Scientist: How does a small helical binder hold on to a surface where alanines and a few larger hydrophobic side chains lie among many acidic ones? That is the problem at this largely helical site on a DUF4242 domain-containing protein from Pseudomonadota.

The target sequence is: MNNYIVTHTFKSKEAKEAFAKAGEGISEEEQIQSMTGENAACQMSWETPGDSLTMFCYWKAKSPDDVNTMLADYNEFFEPHQFELTNEPIKFTA

The starting minibinder, 64 residues long, is: NNESLAALEKKAIRYYRRLKRLKRGYKEAVAEGHKKLQEIFKKAIKRAEKKLKETLEMMAAKMQ

Computed backbone of the complex, before any changes:
């Protein structure tokens, strides 16, 4: 398993809005299950406010293609995802 | 396809619920006259319908 910071870029403001509406009312448990598989699992996600078209995610995955497979159902909302291979995250205590 | 019947059933339920949310979003976009949103929802609905159909077909094949 490798670590990736993944930048998801919405195709448009309307795509961002449609993605948000499609996710309304999904429980946290269902959301976690949908983003966790044998070959890729989302660890953390950051949405951006306002008119920004980006989301950032931390994934543990065997490859970028395994993340793309997990997210294939959302292809109409996003440009091709950008991947940065990283080392293990360093967590700083407050 | 190595997915179990139980895993396929979970996937089908997820696609069905997604379809309901997308169809609600489409109806709202129509009511607001938001043409670009309507097109995005149409494409997403078509994809989810295709995926649900494929999932149900895989389930049926495993029950044979």
């Amino acid at each position: 398993m490798n670590n990736y910071i993944v930048t998801h870029t919405f195709k448009s403001k309307e795509a961002k809005e449609a993605f948000a509406k499609a996710g309304e009312g999904i429980s946290e448990e269902e959301q976690i299950q949908s983003m966790t598989g044998e070959n890729a699992a989302c660890q953390m996600s950051w949405e951006t406010p306002g008119d920004s078209l980006t989301m950032f995610c931390y994934w543990k995955a065997k490859s970028p293609d395994d993340v793309n497979t997990m997210l294939a159902d959302y292809n109409e909302f996003f440009e091709p995802h950008q991947f940065e291979l990283t080392n293990e995250p360093i967590k700083f205590t407050a | 396809n190595n997915e179990s019947l139980a895993a396929l059933e979970k996937k089908a339920i997820r696609y069905y619920r997604r379809l309901k949310r997308l169809k609600r979003g489409y109806k709202e976009a129509v009511a607001e006259g938001h043409k670009k949103l309507q097109e995005i929802f149409k494409k997403a609905i078509k994809r989810a319908e295709k995926k649900l159909k494929e999932t149900l077909e895989m389930m049926a094949a495993k029950m044979q």

Colleague: It has to cover nonpolar surface while leaving charged groups with water or a partner. All structures and binding effects here are predicted, and none is measured.

Scientist: Begin with A44->K, in the binder's second helix.

Colleague: That is a large predicted loss. Binder A44 rests against target E76, and with lysine there is no reliable bound arrangement. Lysine might seem a natural partner for glutamate, but I infer that there is too little room for it.

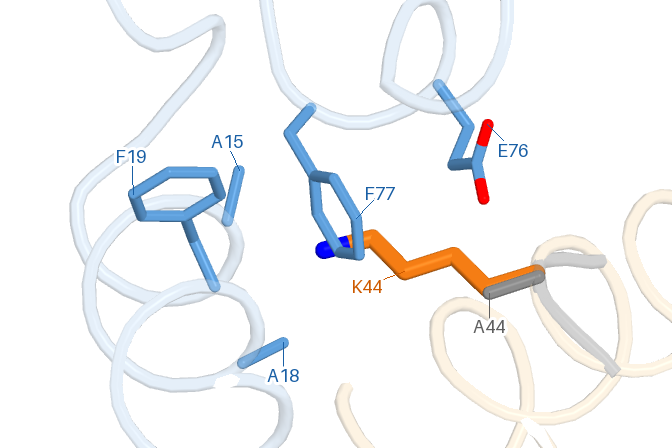
A44->K is overlaid on the earlier pose near target E76 and F77, with the old side chain gray, the new one orange and target residues blue. Each close-up shows one of several predicted models, with close polar atoms joined by dashes; only those that persist from model to model count as bonds in the text.

Scientist: What about R18->E, in the first helix?

Colleague: The variant is a poorer predicted binder. Binder R18 forms a salt bridge with target D73, and both hydrogen-bonds to and lies against target Y74. Glutamate could be repelled by D73, though its placement is too uncertain to show that.

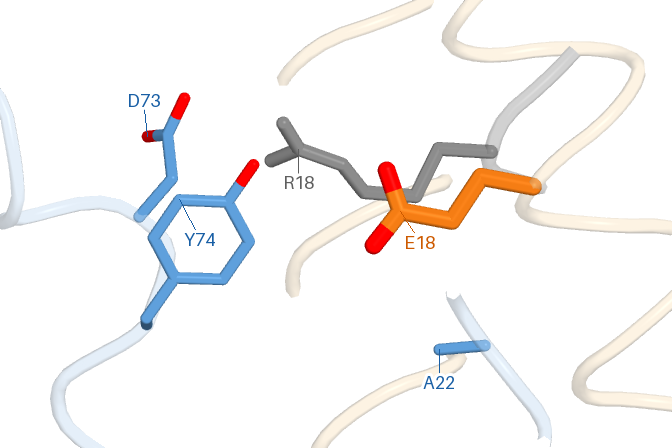
R18->E is shown with target A22, D73 and Y74.

Scientist: And the uncharged R18->Q?

Colleague: It too is predicted to be harmful. Glutamine can hydrogen-bond but cannot replace the salt bridge to target D73, and no dependable pose emerges. Simply avoiding a negative charge is apparently not enough.

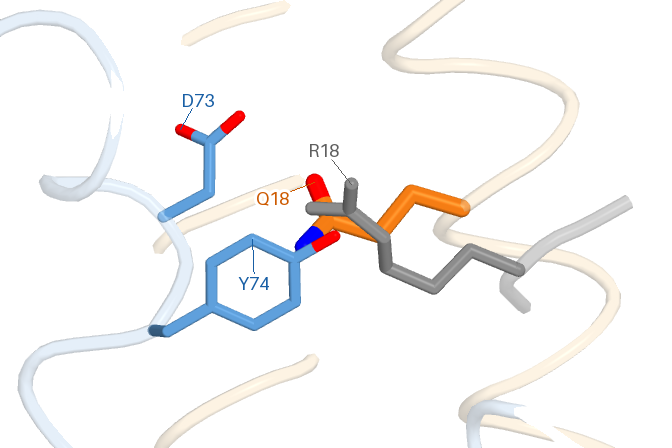
R18->Q appears beside target D73 and Y74.

Scientist: Suppose R21->I and L22->I in the first helix come with F41->Q in the second.

Colleague: Together they give a much poorer predicted binder. In the incumbent, the best design so far, R21 hydrogen-bonds to the backbone of target A22 and contacts A22 and I26. Binder L22 grazes target A22, while binder F41 covers target A18 and K21. The variant has no clear placement. Isoleucine's side chain cannot make that hydrogen bond, and glutamine is a polar cover for alanine, but these possible costs cannot be separated.

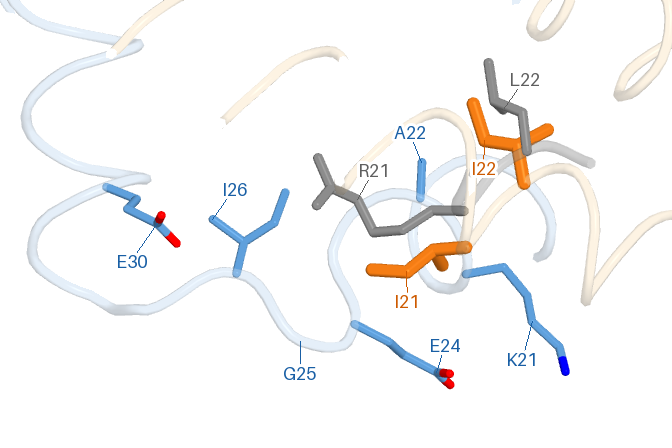
R21->I and L22->I are drawn near target K21, A22 and I26.

Scientist: How do the lysines of R14->K, L37->K and A44->K fare?

Colleague: The predicted loss is large, and the docking is unresolved. Binder R14 originally touches target S34, and binder L37 lies across target E14, E17 and A18. Since A44->K does comparable damage alone, this says little about the other two mutations.

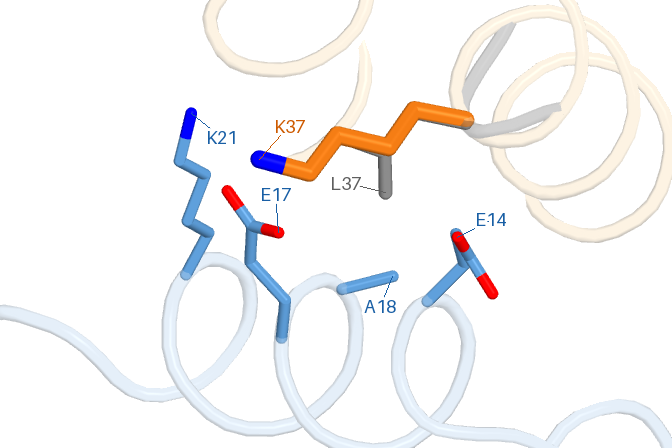
L37->K is overlaid on the earlier pose beside target E14, E17, A18 and K21.

Scientist: What happens with R18->E, L22->H and R24->S, all in the first helix?

Colleague: That combination is predicted to be very harmful. It removes the arginine paired with target D73, whereas binder L22 and R24 only skim target A22 and E24, respectively. The loss exceeds that of R18->E alone, suggesting that the added mutations matter, but there is no trustworthy pose to explain how.

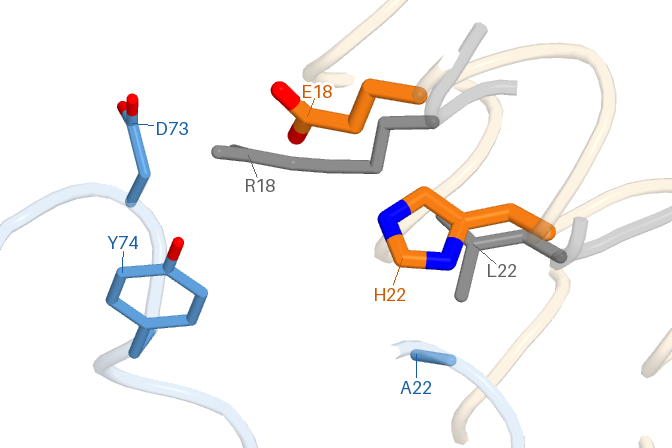
R18->E and L22->H are shown with target A22, D73 and Y74.

Scientist: Consider E28->M in the first helix, with I40->D and F41->W.

Colleague: This is a far poorer predicted binder. Binder E28 has a salt bridge to target K21, and binder I40 nestles against target E14, A15 and F77. Methionine gives up the charge pair, aspartate brings charge to a partly nonpolar patch, and tryptophan needs more room by target A18. Any of these might explain why no firm pose appears.

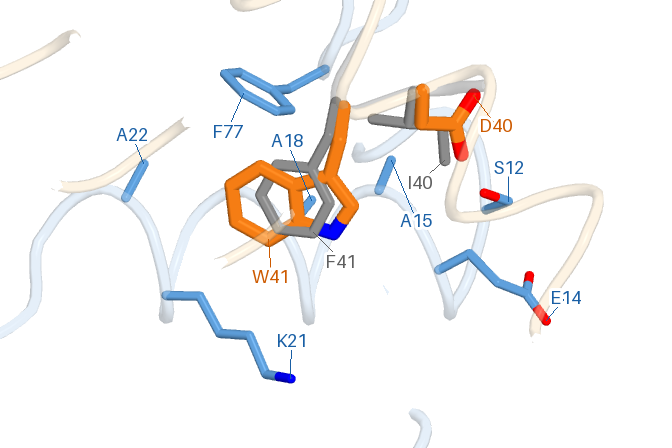
I40->D and F41->W are overlaid on the earlier pose near target E14, A15, A18, K21 and F77.

Scientist: What does H34->F do in the loop between the binder's helices?

Colleague: It brings a predicted loss. Binder H34 leans on target E14, and the phenylalanine variant cannot be placed with confidence. A wholly nonpolar ring may be a less suitable neighbor for that carboxylate.

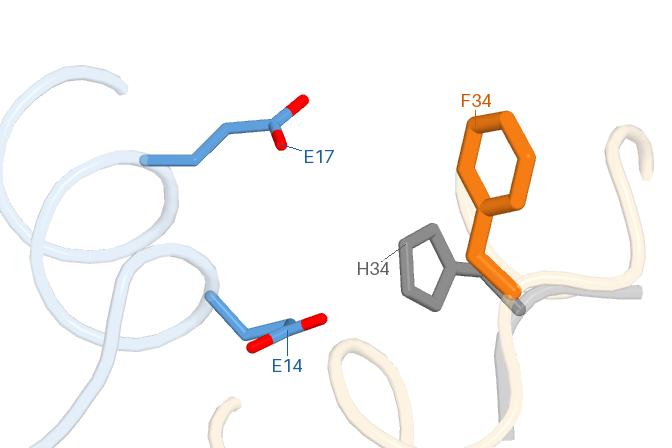
H34->F appears with target E14 and E17.

Scientist: Back in the first helix, what about R18->K?

Colleague: Lysine is predicted to be harmful. It keeps the positive charge, yet yields no settled pose. Perhaps its amine cannot engage target D73 and Y74 together as arginine's broad, flat guanidinium does.

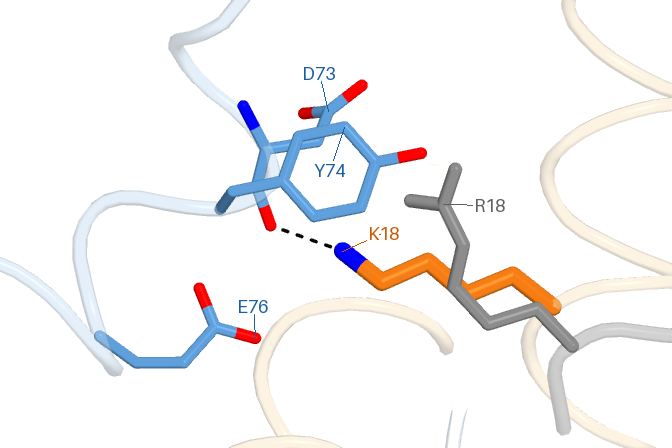
R18->K is drawn beside target D73, Y74 and E76.

Scientist: And R18->V?

Colleague: Valine is predicted to be harmless, though no gain, so it is not kept. It sits against target D73 and Y74 without arginine's polar bonds, and the interface rearranges. Binder R14 reaches target M70, binder L22 meets target F77, and binder R21 moves its hydrogen bond from target A22 to Y74. Meanwhile, binder Y15 loses its hydrogen bond to target D73, and binder R17 its salt bridge to target E30. The new contacts seem to offset the lost ones.

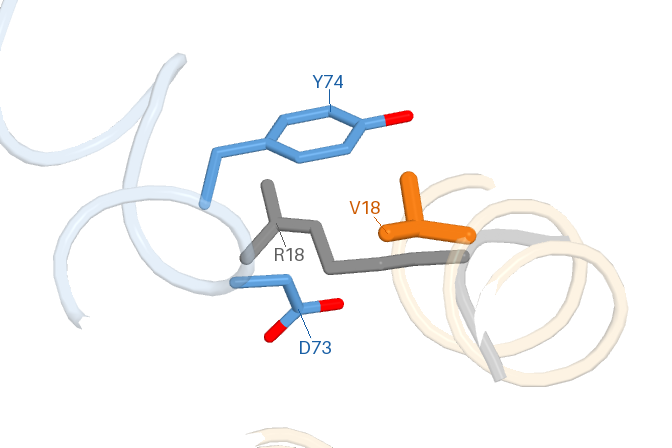
R18->V is shown by target D73 and Y74, with the old binder overlaid on the new pose.

Scientist: What of Y15->W, R18->I and L37->F together?

Colleague: They produce a large predicted loss, with no convincing complex. Binder Y15 and R18 both make polar bonds to target D73, and both are replaced, while a rigid ring takes leucine's place over target A18. Since valine is tolerated at binder position 18, I would not assume that isoleucine is responsible.

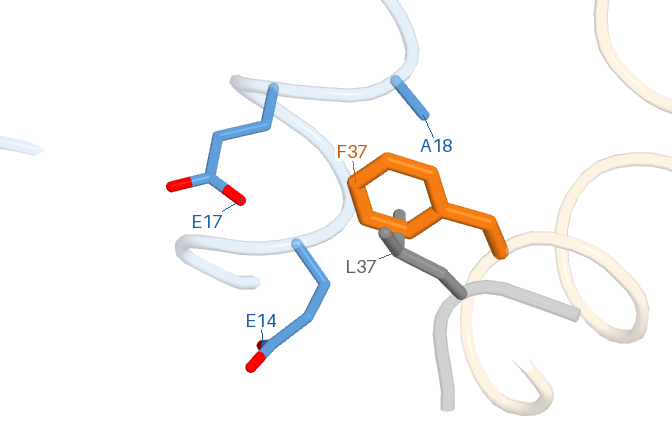
L37->F appears beside target E14, E17 and A18.

Scientist: And L37->H, I40->Y and A44->K along the second helix?

Colleague: The result is a much poorer predicted binder. Aliphatic side chains facing target A18, F77 and E76 become larger and more polar, and their new contacts cannot be assigned. A44->K could account for the loss by itself.

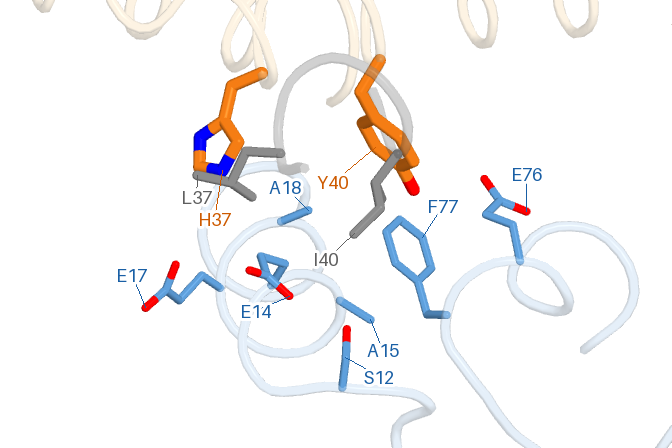
I40->Y and L37->H are shown near target E14, A15, E17, A18 and F77.

Scientist: How about E32->D, late in the first helix?

Colleague: It is predicted to be harmless, and the incumbent stays. Binder E32 only brushes target K21, and the shorter aspartate has no lasting contact. Binder H34 also slips off target E14, suggesting that neither contact contributes much.

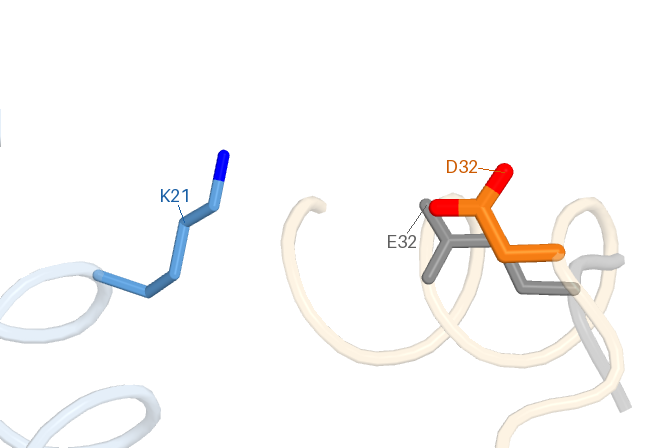
E32->D is drawn with target K21.

Scientist: What if R18->E comes with I40->V and F41->M?

Colleague: There is no appreciable predicted gain or loss, so these are not carried forward. Binder E18 now touches target A22 instead of D73 and Y74. Binder V40 retains only target E14, while binder M41 still covers target A18 and K21. Binder A44 trades packing against target E76 for a backbone hydrogen bond to it and contact with F77. Binder R21 gains target E24, but binder R17 loses its salt bridge and binder L37 leaves target A18. The two second-helix mutations apparently compensate for R18->E, perhaps by letting the binder settle differently.

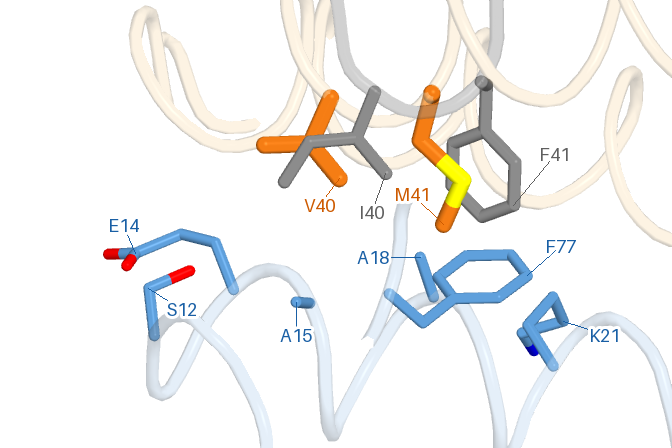
I40->V and F41->M appear near target E14, A15, A18, K21 and F77.

Scientist: What comes of R14->Q, Y15->N and L37->R?

Colleague: They are predicted to be strongly harmful, leaving the bound position uncertain. Asparagine may not reach target D73 as tyrosine does, and glutamine changes the contact with target S34. Arginine could complement target E14 and E17, but may cover target A18 less well than leucine. No single cause is isolated.

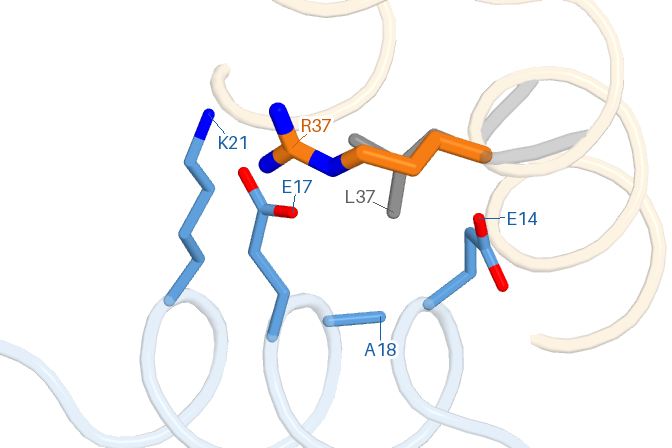
L37->R is overlaid on the earlier pose by target E14, E17, A18 and K21.

Scientist: And R14->W by itself?

Colleague: That is a large predicted gain, and the variant becomes the incumbent. Where arginine touches only target S34, tryptophan lies against target I26, E30 and S34. Its broad indole ring probably buries the isoleucine and the nonpolar parts of those neighbors more effectively. Binder R47 also switches its salt bridge from target E76 to D73.

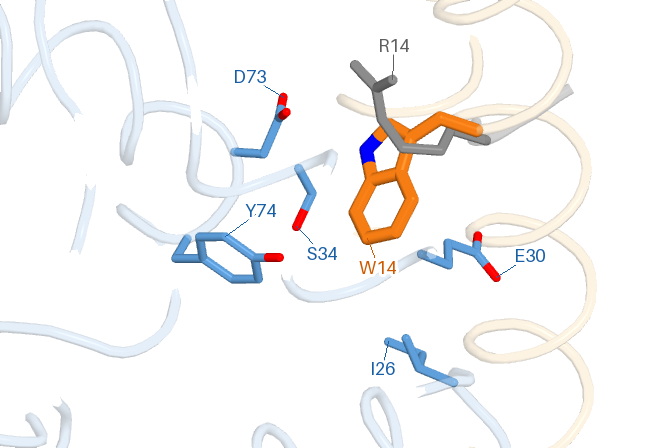
R14->W is shown with target I26, E30, S34, D73 and Y74.

Scientist: On that background, what does S4->T do near the binder's amino terminus?

Colleague: The mutation is predicted to be harmless but offers no advantage, and is dropped. Neither serine nor threonine in this loop keeps contact with the target, so the extra methyl presumably has nothing there to cover.

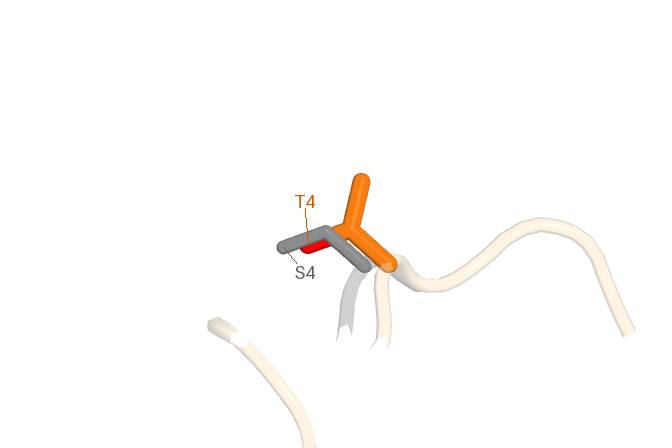
S4->T is shown with no target residue close enough to draw.

Scientist: What about H34->N in the loop, with F41->L and K53->A in the second helix?

Colleague: This is a better predicted binder, and it replaces the incumbent. Binder N34 only grazes target E14 and E17, binder L41 keeps target A18 but gives up K21, and binder position 53 has no persistent contact either way. Elsewhere, binder L22 settles against target A22, binder A44 meets target F77, and binder R18 shifts its packing from target Y74 to D73. The smaller leucine may allow a closer fit, but the credit belongs to the three mutations together.

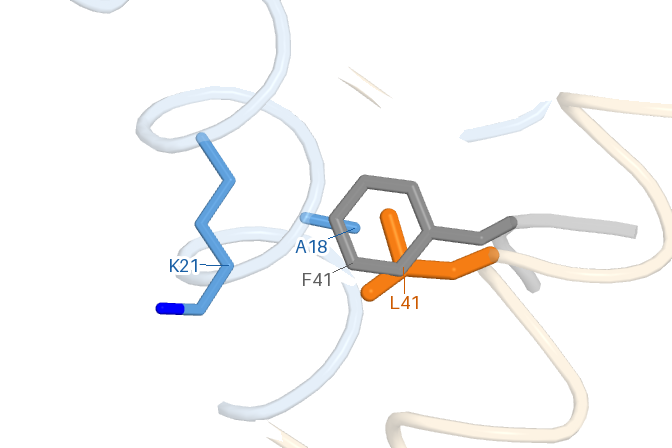
F41->L appears beside target A18 and K21.

Scientist: Which design is best overall, then?

Colleague: The one carrying R14->W, H34->N, F41->L and K53->A, a far better predicted binder than the start, with a confidently modelled interface.

Its sequence is: NNESLAALEKKAIWYYRRLKRLKRGYKEAVAEGNKKLQEILKKAIKRAEKKLAETLEMMAAKMQ

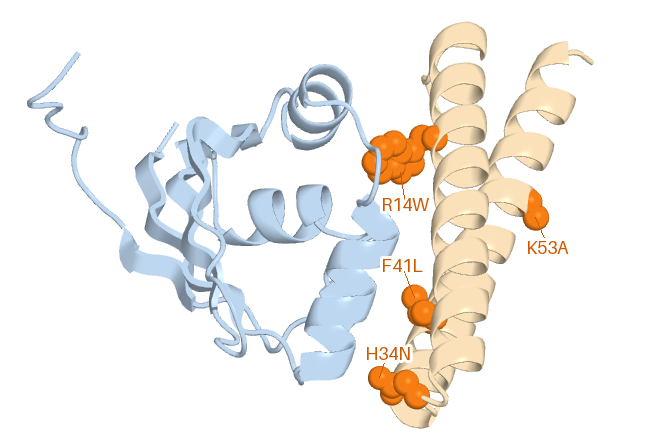
The whole final complex shows the target in pale blue and the binder in pale orange, with side chains that differ from the start as orange spheres.

Scientist: So what does this target want from a binder?

Colleague: The predictions favor nonpolar packing bordered by well-placed polar partners. The clearest preference is tryptophan at binder position 14, against target I26 and E30. Nearby, binder R21 and L22 cover target I26 and A22. On the second helix, the favored design presents aliphatic L37, I40 and L41 and a small A44 to the patch around target A15, A18 and F77.

Around that packing, binder Y15, R18 and R47 converge on target D73, while binder E28 pairs with target K21 and binder K36 with target E14. At binder position 18, arginine is favored over lysine, glutamine or glutamate as single mutations, although valine is tolerated with a rearranged interface.

The predictions argue against lysine at binder position 44 and phenylalanine at 34. Charged or polar residues at binder positions 37, 40 and 41 also look unfavorable, though that evidence comes only from combined mutations. Even on this acidic surface, a nearby carboxylate is not reason enough to put a positive charge on the binder's packing face.